Researcher: The target is a winged helix-turn-helix domain-containing protein from Enterobacteriaceae: MDSDNKELFGYLIDNKVLVDIKNHRLISLSSEKAIDEKKIVGLRATMMRLLIYVLSAEPERIISNDEIMFYVWDSYKLSSSNQRLWQVMQSLEKKLIQFGIDEEFIVRVKPSGYYIKHQIVTPLYYFTSSM

The starting binder is a nanobody: QVQLQESGGGLVQPGGSLTLSCAASGYTFELLSIGWFRQAPGKENEGVAAIVIIFGVTTYADSVKGRFTISRDNAKDTVYLRMNSLKPEDTAIYYCASARGPYPLDGEYSYWGQGTQVTVSS

Modelled complex:
Amino acid sequence: MDSDNKELFGYLIDNKVLVDIKNHRLISLSSEKAIDEKKIVGLRATMMRLLIYVLSAEPERIISNDEIMFYVWDSYKLSSSNQRLWQVMQSLEKKLIQFGIDEEFIVRVKPSGYYIKHQIVTPLYYFTSSM
Amino acid sequence: QVQLQESGGGLVQPGGSLTLSCAASGYTFELLSIGWFRQAPGKENEGVAAIVIIFGVTTYADSVKGRFTISRDNAKDTVYLRMNSLKPEDTAIYYCASARGPYPLDGEYSYWGQGTQVTVSS
């Protein structure tokens, strides 16, 4: 009943990072950033898709490497591999840590998958209708 | 709670076409995966086609590739299944189903519509 007049804007992670889906960027909300660090970073399309895939997954679902490679790379006619996924995931994790997110936010699950701490992830909406 | 309403089923001749609709409500449409499943008499449910809404990525069962097309209309919170070149073996009750977040076609979907009958017969 309450979803008919709202649209997804993005996500807030740990009240520290705003994920702006439309503009493909991360925005730091933390005032504790060190020495002249950027408060906004743009993400390449593949990295943004990876981030959205993990943030939008159902809580407690372990996300396999194979499904990530299919939905983030293969479906966009890009070649994929476990090594490329690992490299992009590491780069994403590094950016999130630089914006103040705990290094335990994204958890690698054996034998090949990922899980995130959905407890600190809040989807953000804007409403398109007054009535 | 996600609610799904199917429409568009009916009787059609072999080789004909039919389009099913699935209107979704009760959750953020962009955050859903929506799939079509079918059950013929005496058979288990089988996944037909699915779409991960936020990415627009579609998947299909091998038996329908090239004949069926799943699509979305985000303005109407609706998913469509356009079925071309219908065969008698496509006769089944077709169900729309959804899950939160990205789910593959062979995943377990939590919310189900009531079903709509598609009959392909001369």
């Amino acid at each position: 009943m309450d979803s008919d007049n709202k649209e997804l804007f993005g996500y807030l992670i740990d009240n520290k990072v705003l994920v702006d889906i439309k503009n493909h960027r991360l925005i730091s909300l933390s005032s504790e950033k060190a020495i002249d660090e950027k408060k906004i970073v743009g993400l390449r399309a593949t990295m943004m898709r990876l981030l959205i895939y993990v943030l939008s997954a159902e809580p407690e679902r372990i996300i396999s490497n194979d499904e990530i490679m299919f939905y983030v790379w293969d479906s966009y006619k890009l070649s994929s591999s476990n090594q490329r996924l690992w490299q992009v995931m590491q780069s994403l994790e590094k950016k999130l840590i630089q914006f103040g997110i705990d290094e335990e936010f994204i958890v690698r699950v054996k034998p090949s998958g990922y899980y995130i701490k959905h407890q600190i992830v809040t989807p953000l909406y804007y409403f398109t209708s007054s009535m | 709670q996600v609610q799904l309403q199917e429409s568009g089923g009916g009787l059609v001749q072999p080789g004909g076409s039919l389009t099913l609709s699935c209107a979704a409500s009760g959750y953020t449409f962009e955050l859903l995966s929506i799939g079509w499943f079918r059950q013929a008499p005496g058979k288990e449910n089988e996944g037909v086609a699915a779409i991960v809404i936020i990415f627009g990525v579609t998947t299909y069962a091998d038996s329908v590739k090239g004949r069926f097309t799943i699509s979305r209309d985000n303005a109407k919170d609706t998913v469509y299944l356009r079925m071309n070149s219908l065969k008698p073996e496509d006769t089944a009750i077709y169900y729309c189903a959804s899950a939160r977040g990205p789910y593959p076609l062979d995943g377990e979907y939590s919310y189900w519509g009531q079903g709509t009958q598609v009959t392909v017969s001369s």

How does it sit?

Modeller: All structures and outcomes here come from computational prediction, not measurement. Numbering is sequential along each chain, rather than by an antibody scheme.

In the binder's CDR2, Val52, Ile54, Phe55, Val57 and Thr59 cover a helical target surface including Ile52, Tyr53, Phe70 and Tyr71. In CDR3, Arg100, Pro102 and Tyr103 gather around target Ser56, Glu58 and Arg61. CDR1's Thr28 hydrogen-bonds to target Tyr125.

Researcher: What does V52G+R100K+Y103N do? Binder Val52 touches target Tyr71, Arg100 meets Glu58, and Tyr103 hydrogen-bonds to Glu58 while leaning on Arg61.

Modeller: This mutant is computed to be strongly unfavorable, with no reliable placement on the target. Shrinking two contacting side chains may remove needed surface, but the edits cannot be judged separately.

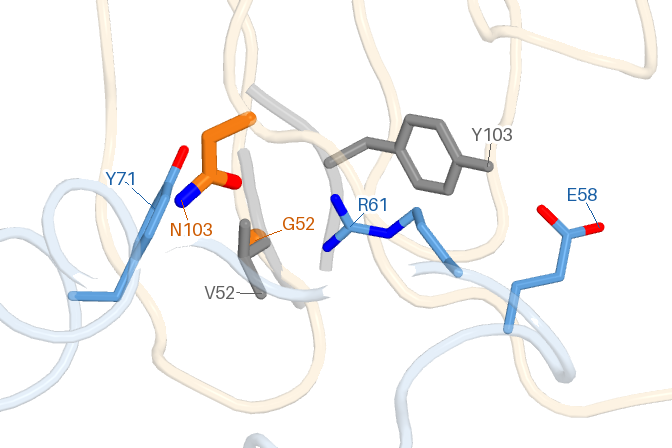
Y103N and V52G overlaid on the earlier pose, with old side chains gray, new ones orange, and target Glu58, Arg61 and Tyr71 blue. Dashes in these pictures mark polar contacts in a single prediction; only those that persist from model to model count as bonds in the text.

Researcher: And L105F? Leu105, in CDR3, has no consistent target contact.

Modeller: It is predicted to destabilize the complex greatly, so the start remains the running best. No dependable binding mode emerges, and the contacts do not explain why.

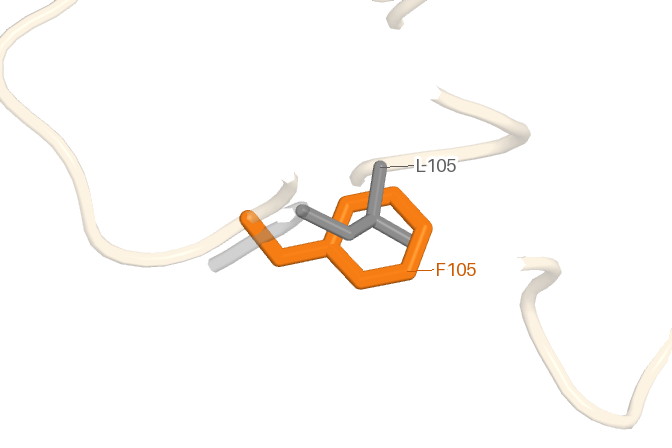
L105F overlaid on the earlier pose, with no target residue near enough to draw.

Researcher: What about L31M+F55L+Y103I? CDR1's Leu31 grazes target Leu8, Tyr11, Ser56 and Tyr125. Binder Phe55 rests against target Arg49, Ile52, Tyr53 and Tyr71, while Tyr103 engages Glu58 and Arg61.

Modeller: The combination is computed to be favorable and becomes the running best. Met31 settles against target Leu8 and Tyr125, Leu55 keeps Tyr53 and adds a backbone hydrogen bond to Tyr76, and Ile103 makes only glancing contact. Binder Val57 and Pro104 gain target Tyr76 and Glu67 respectively, though Thr28 loses its hydrogen bond. Smaller side chains may let the loops seat differently, but no single edit can take the credit.

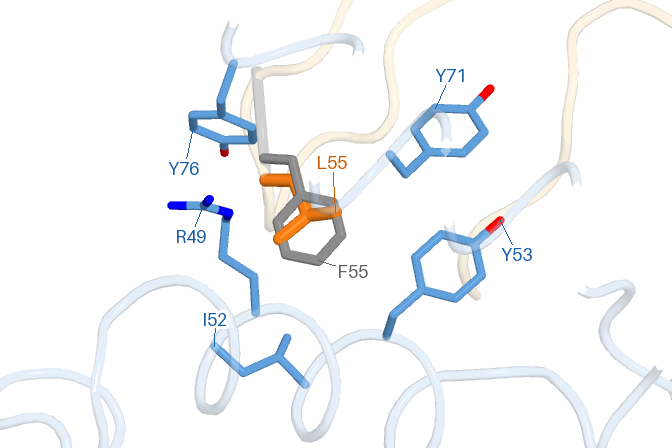
F55L beside target Arg49, Ile52, Tyr53, Tyr71 and Tyr76.

Researcher: CDR2's Ile54 now lies against target Leu8 and Ile52. How does I54F fare?

Modeller: It is computed to be unfavorable. Phe54 contacts target Ile21 and Ile52, and binder Arg100 gains a backbone hydrogen bond to target Glu58. However, Met31 loses target Tyr125 and Leu55 its bond to Tyr76. The larger ring probably displaces its neighbors.

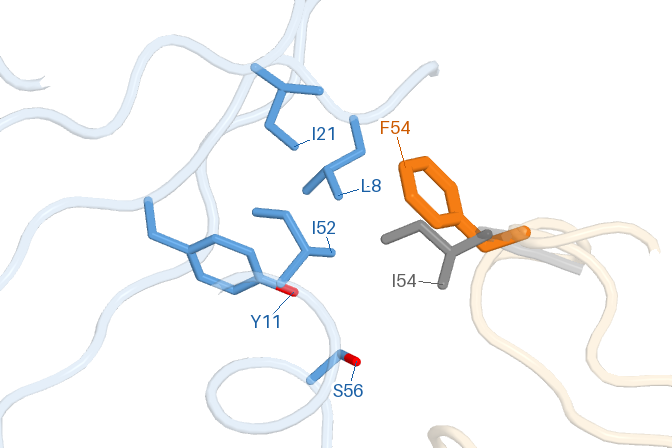
I54F among target Leu8, Tyr11, Ile21, Ile52 and Ser56.

Researcher: And P102L? Binder Pro102 nestles against target Tyr53, Ser56 and Ala57, with a backbone hydrogen bond to Arg61.

Modeller: This edit is predicted to destabilize the complex severely, leaving the binder's position uncertain. Proline's ring restricts the backbone and may hold CDR3 in a fitting shape, which leucine would not enforce.

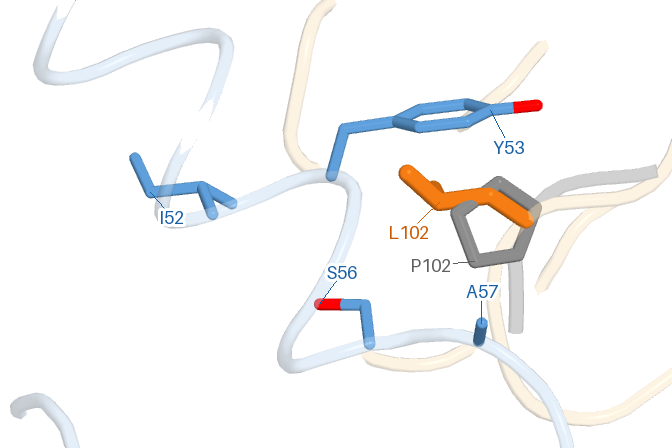
P102L near target Ile52, Tyr53, Ser56 and Ala57.

Researcher: What of L55M+G101K+P102Y? Binder Leu55 engages target Tyr53 and Tyr76, CDR3's Gly101 brushes target Ser56, and Pro102 sits as just described.

Modeller: Together they are computed to be highly unfavorable, and no convincing complex forms. Losing the proline could suffice, so this says little about the other edits.

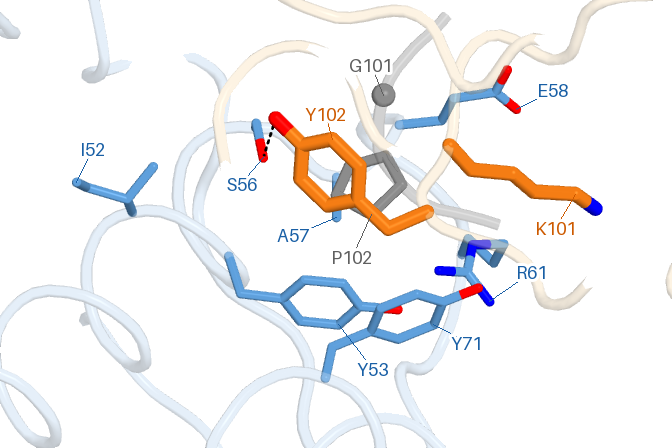
P102Y and G101K with target residues including Tyr53, Ser56, Glu58 and Arg61.

Researcher: What if only that glycine beside target Ser56 changes, as G101Y?

Modeller: The prediction is a large destabilization, without a trustworthy pose. There may be no room for a ring, or the loop may need backbone angles that suit glycine.

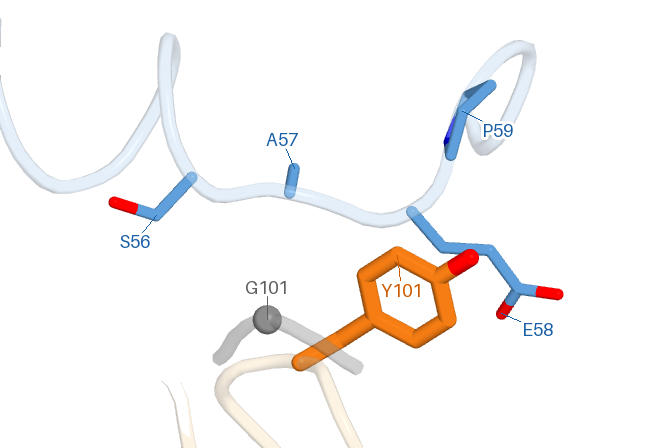
G101Y beside target Ser56, Ala57, Glu58 and Pro59.

Researcher: How about I54L+V57A in CDR2? Ile54 touches target Leu8 and Ile52, and Val57 touches target Tyr71, Ser75 and Tyr76.

Modeller: The pair is computed to be very unfavorable, and its docking is unresolved. Leucine branches differently and alanine covers less surface, so the fit may depend on shape as well as hydrophobicity. Either edit could be responsible.

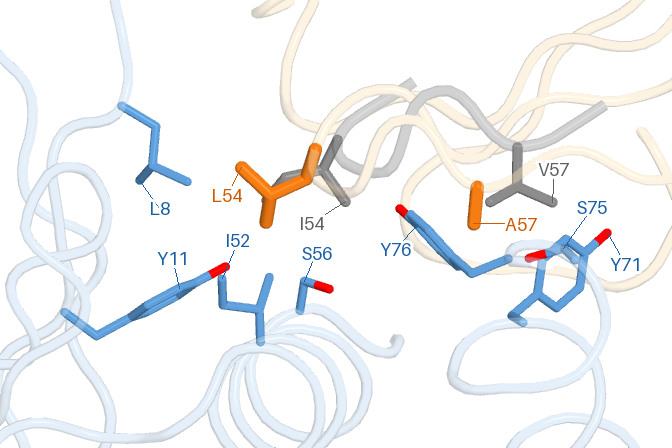
I54L and V57A with target residues including Leu8, Ile52, Tyr71, Ser75 and Tyr76.

Researcher: Binder Leu105 now grazes target Tyr71. What does L105F do in this background?

Modeller: Here it is predicted to stabilize the complex, and it joins the running best. Phe105 makes a backbone hydrogen bond to target Tyr71, while binder Thr59 leaves target Phe70. That bond does not involve the new ring, which may instead help position the loop. The opposite outcome in the starting design suggests that it depends on something in L31M+F55L+Y103I.

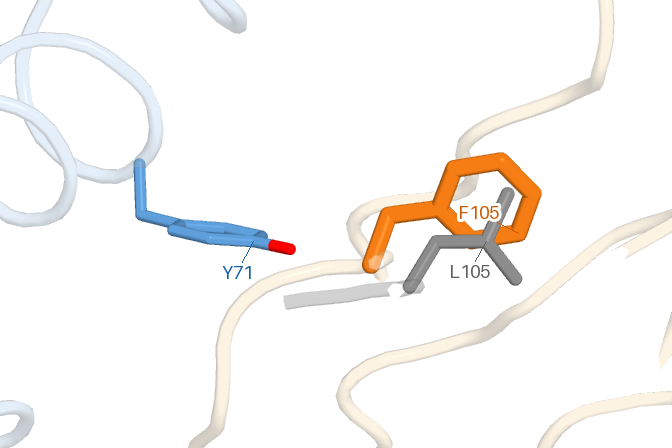
L105F next to target Tyr71.

Researcher: And E30R+V57M? CDR1's Glu30 hydrogen-bonds to the backbone of target Leu8, and binder Val57 still meets target Tyr71, Ser75 and Tyr76.

Modeller: This mutant is computed to be sharply unfavorable and cannot be placed with confidence. Arginine's side chain cannot replace glutamate as a hydrogen-bond acceptor, and methionine may be too long for valine's site. Either could matter.

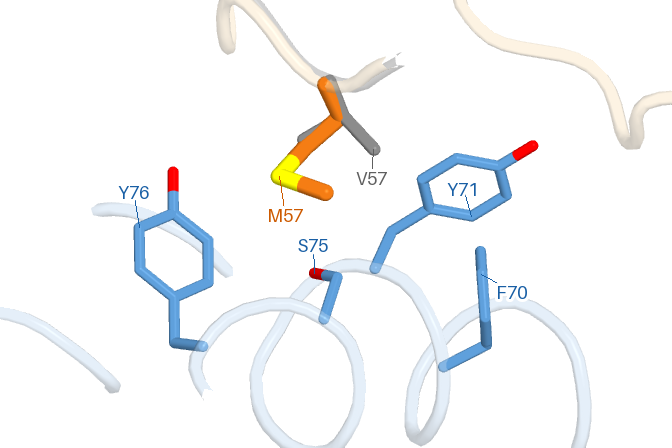
V57M near target Phe70, Tyr71, Ser75 and Tyr76.

Researcher: What happens with L55P+P102I? Both binder residues touch target Tyr53, with backbone hydrogen bonds from Leu55 to target Tyr76 and from Pro102 to target Arg61.

Modeller: They are predicted to destabilize the complex heavily, and no clear arrangement remains. Proline at 55 removes a backbone NH and may distort CDR2, while CDR3 again loses its proline's constraint.

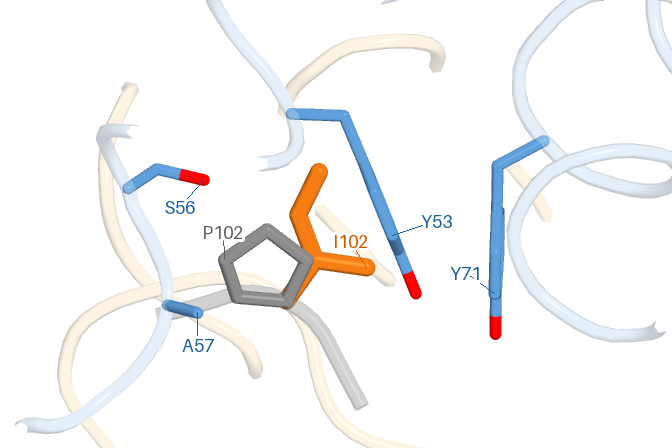
P102I among target Tyr53, Ser56, Ala57 and Tyr71.

Researcher: And T28N+L55G+F105Y? Binder Thr28 again hydrogen-bonds to target Tyr125, Leu55 engages target Tyr53 and Tyr76, and Phe105 bonds to target Tyr71.

Modeller: The computed effect is strongly unfavorable, with no settled pose. Glycine would remove leucine's packing and could loosen CDR2, though the other edits may contribute.

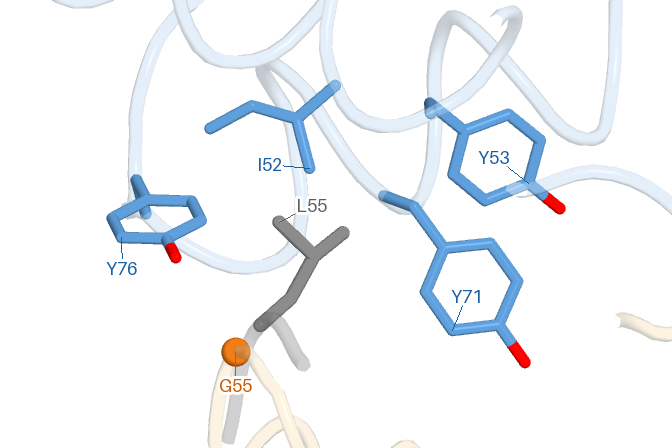
L55G overlaid on the earlier pose, with target Ile52, Tyr53, Tyr71 and Tyr76.

Researcher: CDR3's Pro104 rests against target Glu67. What does P104G do?

Modeller: It is predicted to destabilize the complex greatly, leaving no reliable contacts to inspect. Swapping the most constrained residue for the most flexible probably makes the bound loop shape harder to hold.

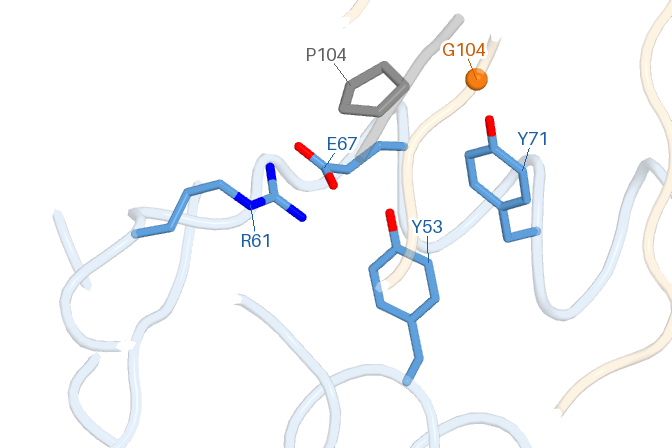
P104G near target Tyr53, Arg61, Glu67 and Tyr71.

Researcher: How does M31L+I103T fare? Binder Met31 now touches target Pro123 and Tyr125. Ile103 leans on target Arg61 and has a backbone hydrogen bond to Tyr71.

Modeller: This pair is computed to be favorable, and both edits enter the running best. Leu31 only skims target Leu8, Tyr11, Ser56 and Tyr125, and Thr103 only skims target Tyr53, Arg61 and Tyr71, so the contacts do not explain the gain. A small polar residue might suit position 103, but that edit is not isolated.

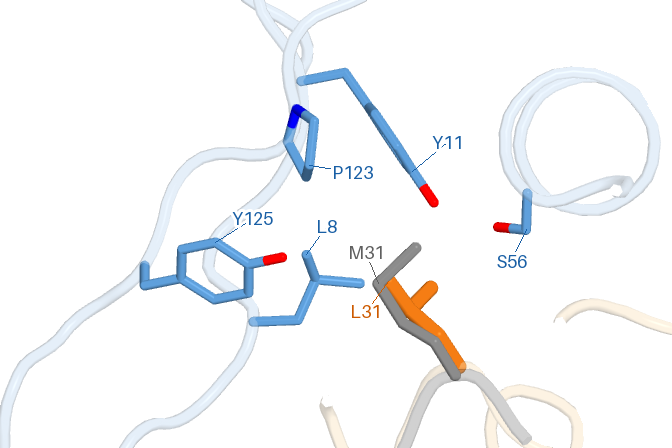
M31L among target Leu8, Tyr11, Ser56, Pro123 and Tyr125.

Researcher: What about L55F+V57I+F105L? Binder Leu55 now meets target Arg49, Tyr53, Tyr71 and Tyr76, Val57 covers target Tyr71, Ser75 and Tyr76, and Phe105 keeps its backbone bond.

Modeller: A large destabilization is predicted, with no credible placement. The mutant undoes two edits from earlier gains and enlarges position 57, so crowding around target Tyr71 is one possible cause.

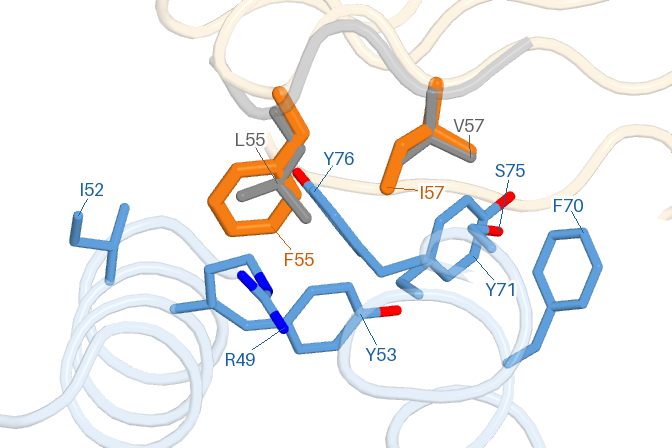
L55F and V57I with target residues including Arg49, Tyr53, Tyr71 and Tyr76.

Researcher: And T28S+F105L? Binder Thr28 touches and hydrogen-bonds to target Tyr125, while Phe105 bonds to target Tyr71.

Modeller: It is computed to be highly unfavorable. Ser28 preserves both interactions, but Leu105 has no lasting contact. Binder Leu55 loses target Arg49 and Pro104 loses Glu67, although binder Glu30, Leu31 and Thr59 gain target Leu8, Pro123 and Phe70 respectively. This suggests F105L as the cause without proving it.

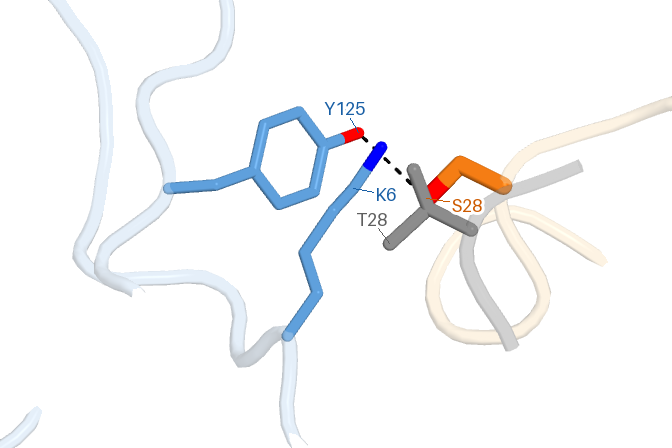
T28S beside target Lys6 and Tyr125.

Researcher: Which design is best overall?

Modeller: The one carrying F55L+Y103T+L105F, with position 31 back to leucine: QVQLQESGGGLVQPGGSLTLSCAASGYTFELLSIGWFRQAPGKENEGVAAIVIILGVTTYADSVKGRFTISRDNAKDTVYLRMNSLKPEDTAIYYCASARGPTPFDGEYSYWGQGTQVTVSS

It is computed to be far more favorable than the start, with moderate confidence in the predicted interface.

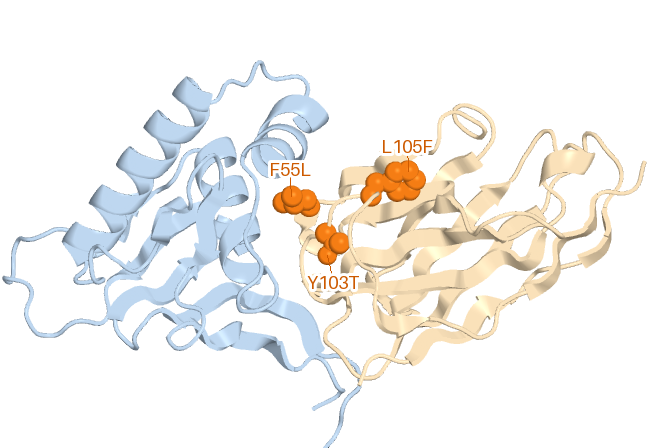
The final complex, with the target pale blue, the binder pale orange, and side chains differing from the start as orange spheres.

Researcher: What does this target want from a binder?

Modeller: The predictions favor aliphatic CDR2 side chains of particular sizes on its tyrosine-rich face: Val52 and Val57 at target Tyr71, Ile54 at target Leu8 and Ile52, and Leu55 at target Tyr53 with a backbone bond to Tyr76. In CDR3 they favor Gly101, Pro102 and Pro104, probably for loop shape, and Phe105 once its surroundings suit it. Position 103 need not be large. Polar contacts complete the modelled interface: binder Thr28 hydrogen-bonds to target Tyr125, and Arg100 forms a salt bridge with target Glu58.

They disfavor replacing either CDR3 proline, putting an aromatic ring at 54 or 101, and the combinations that resize Val57. They also favor reconsidering a rejected edit once its neighbors change.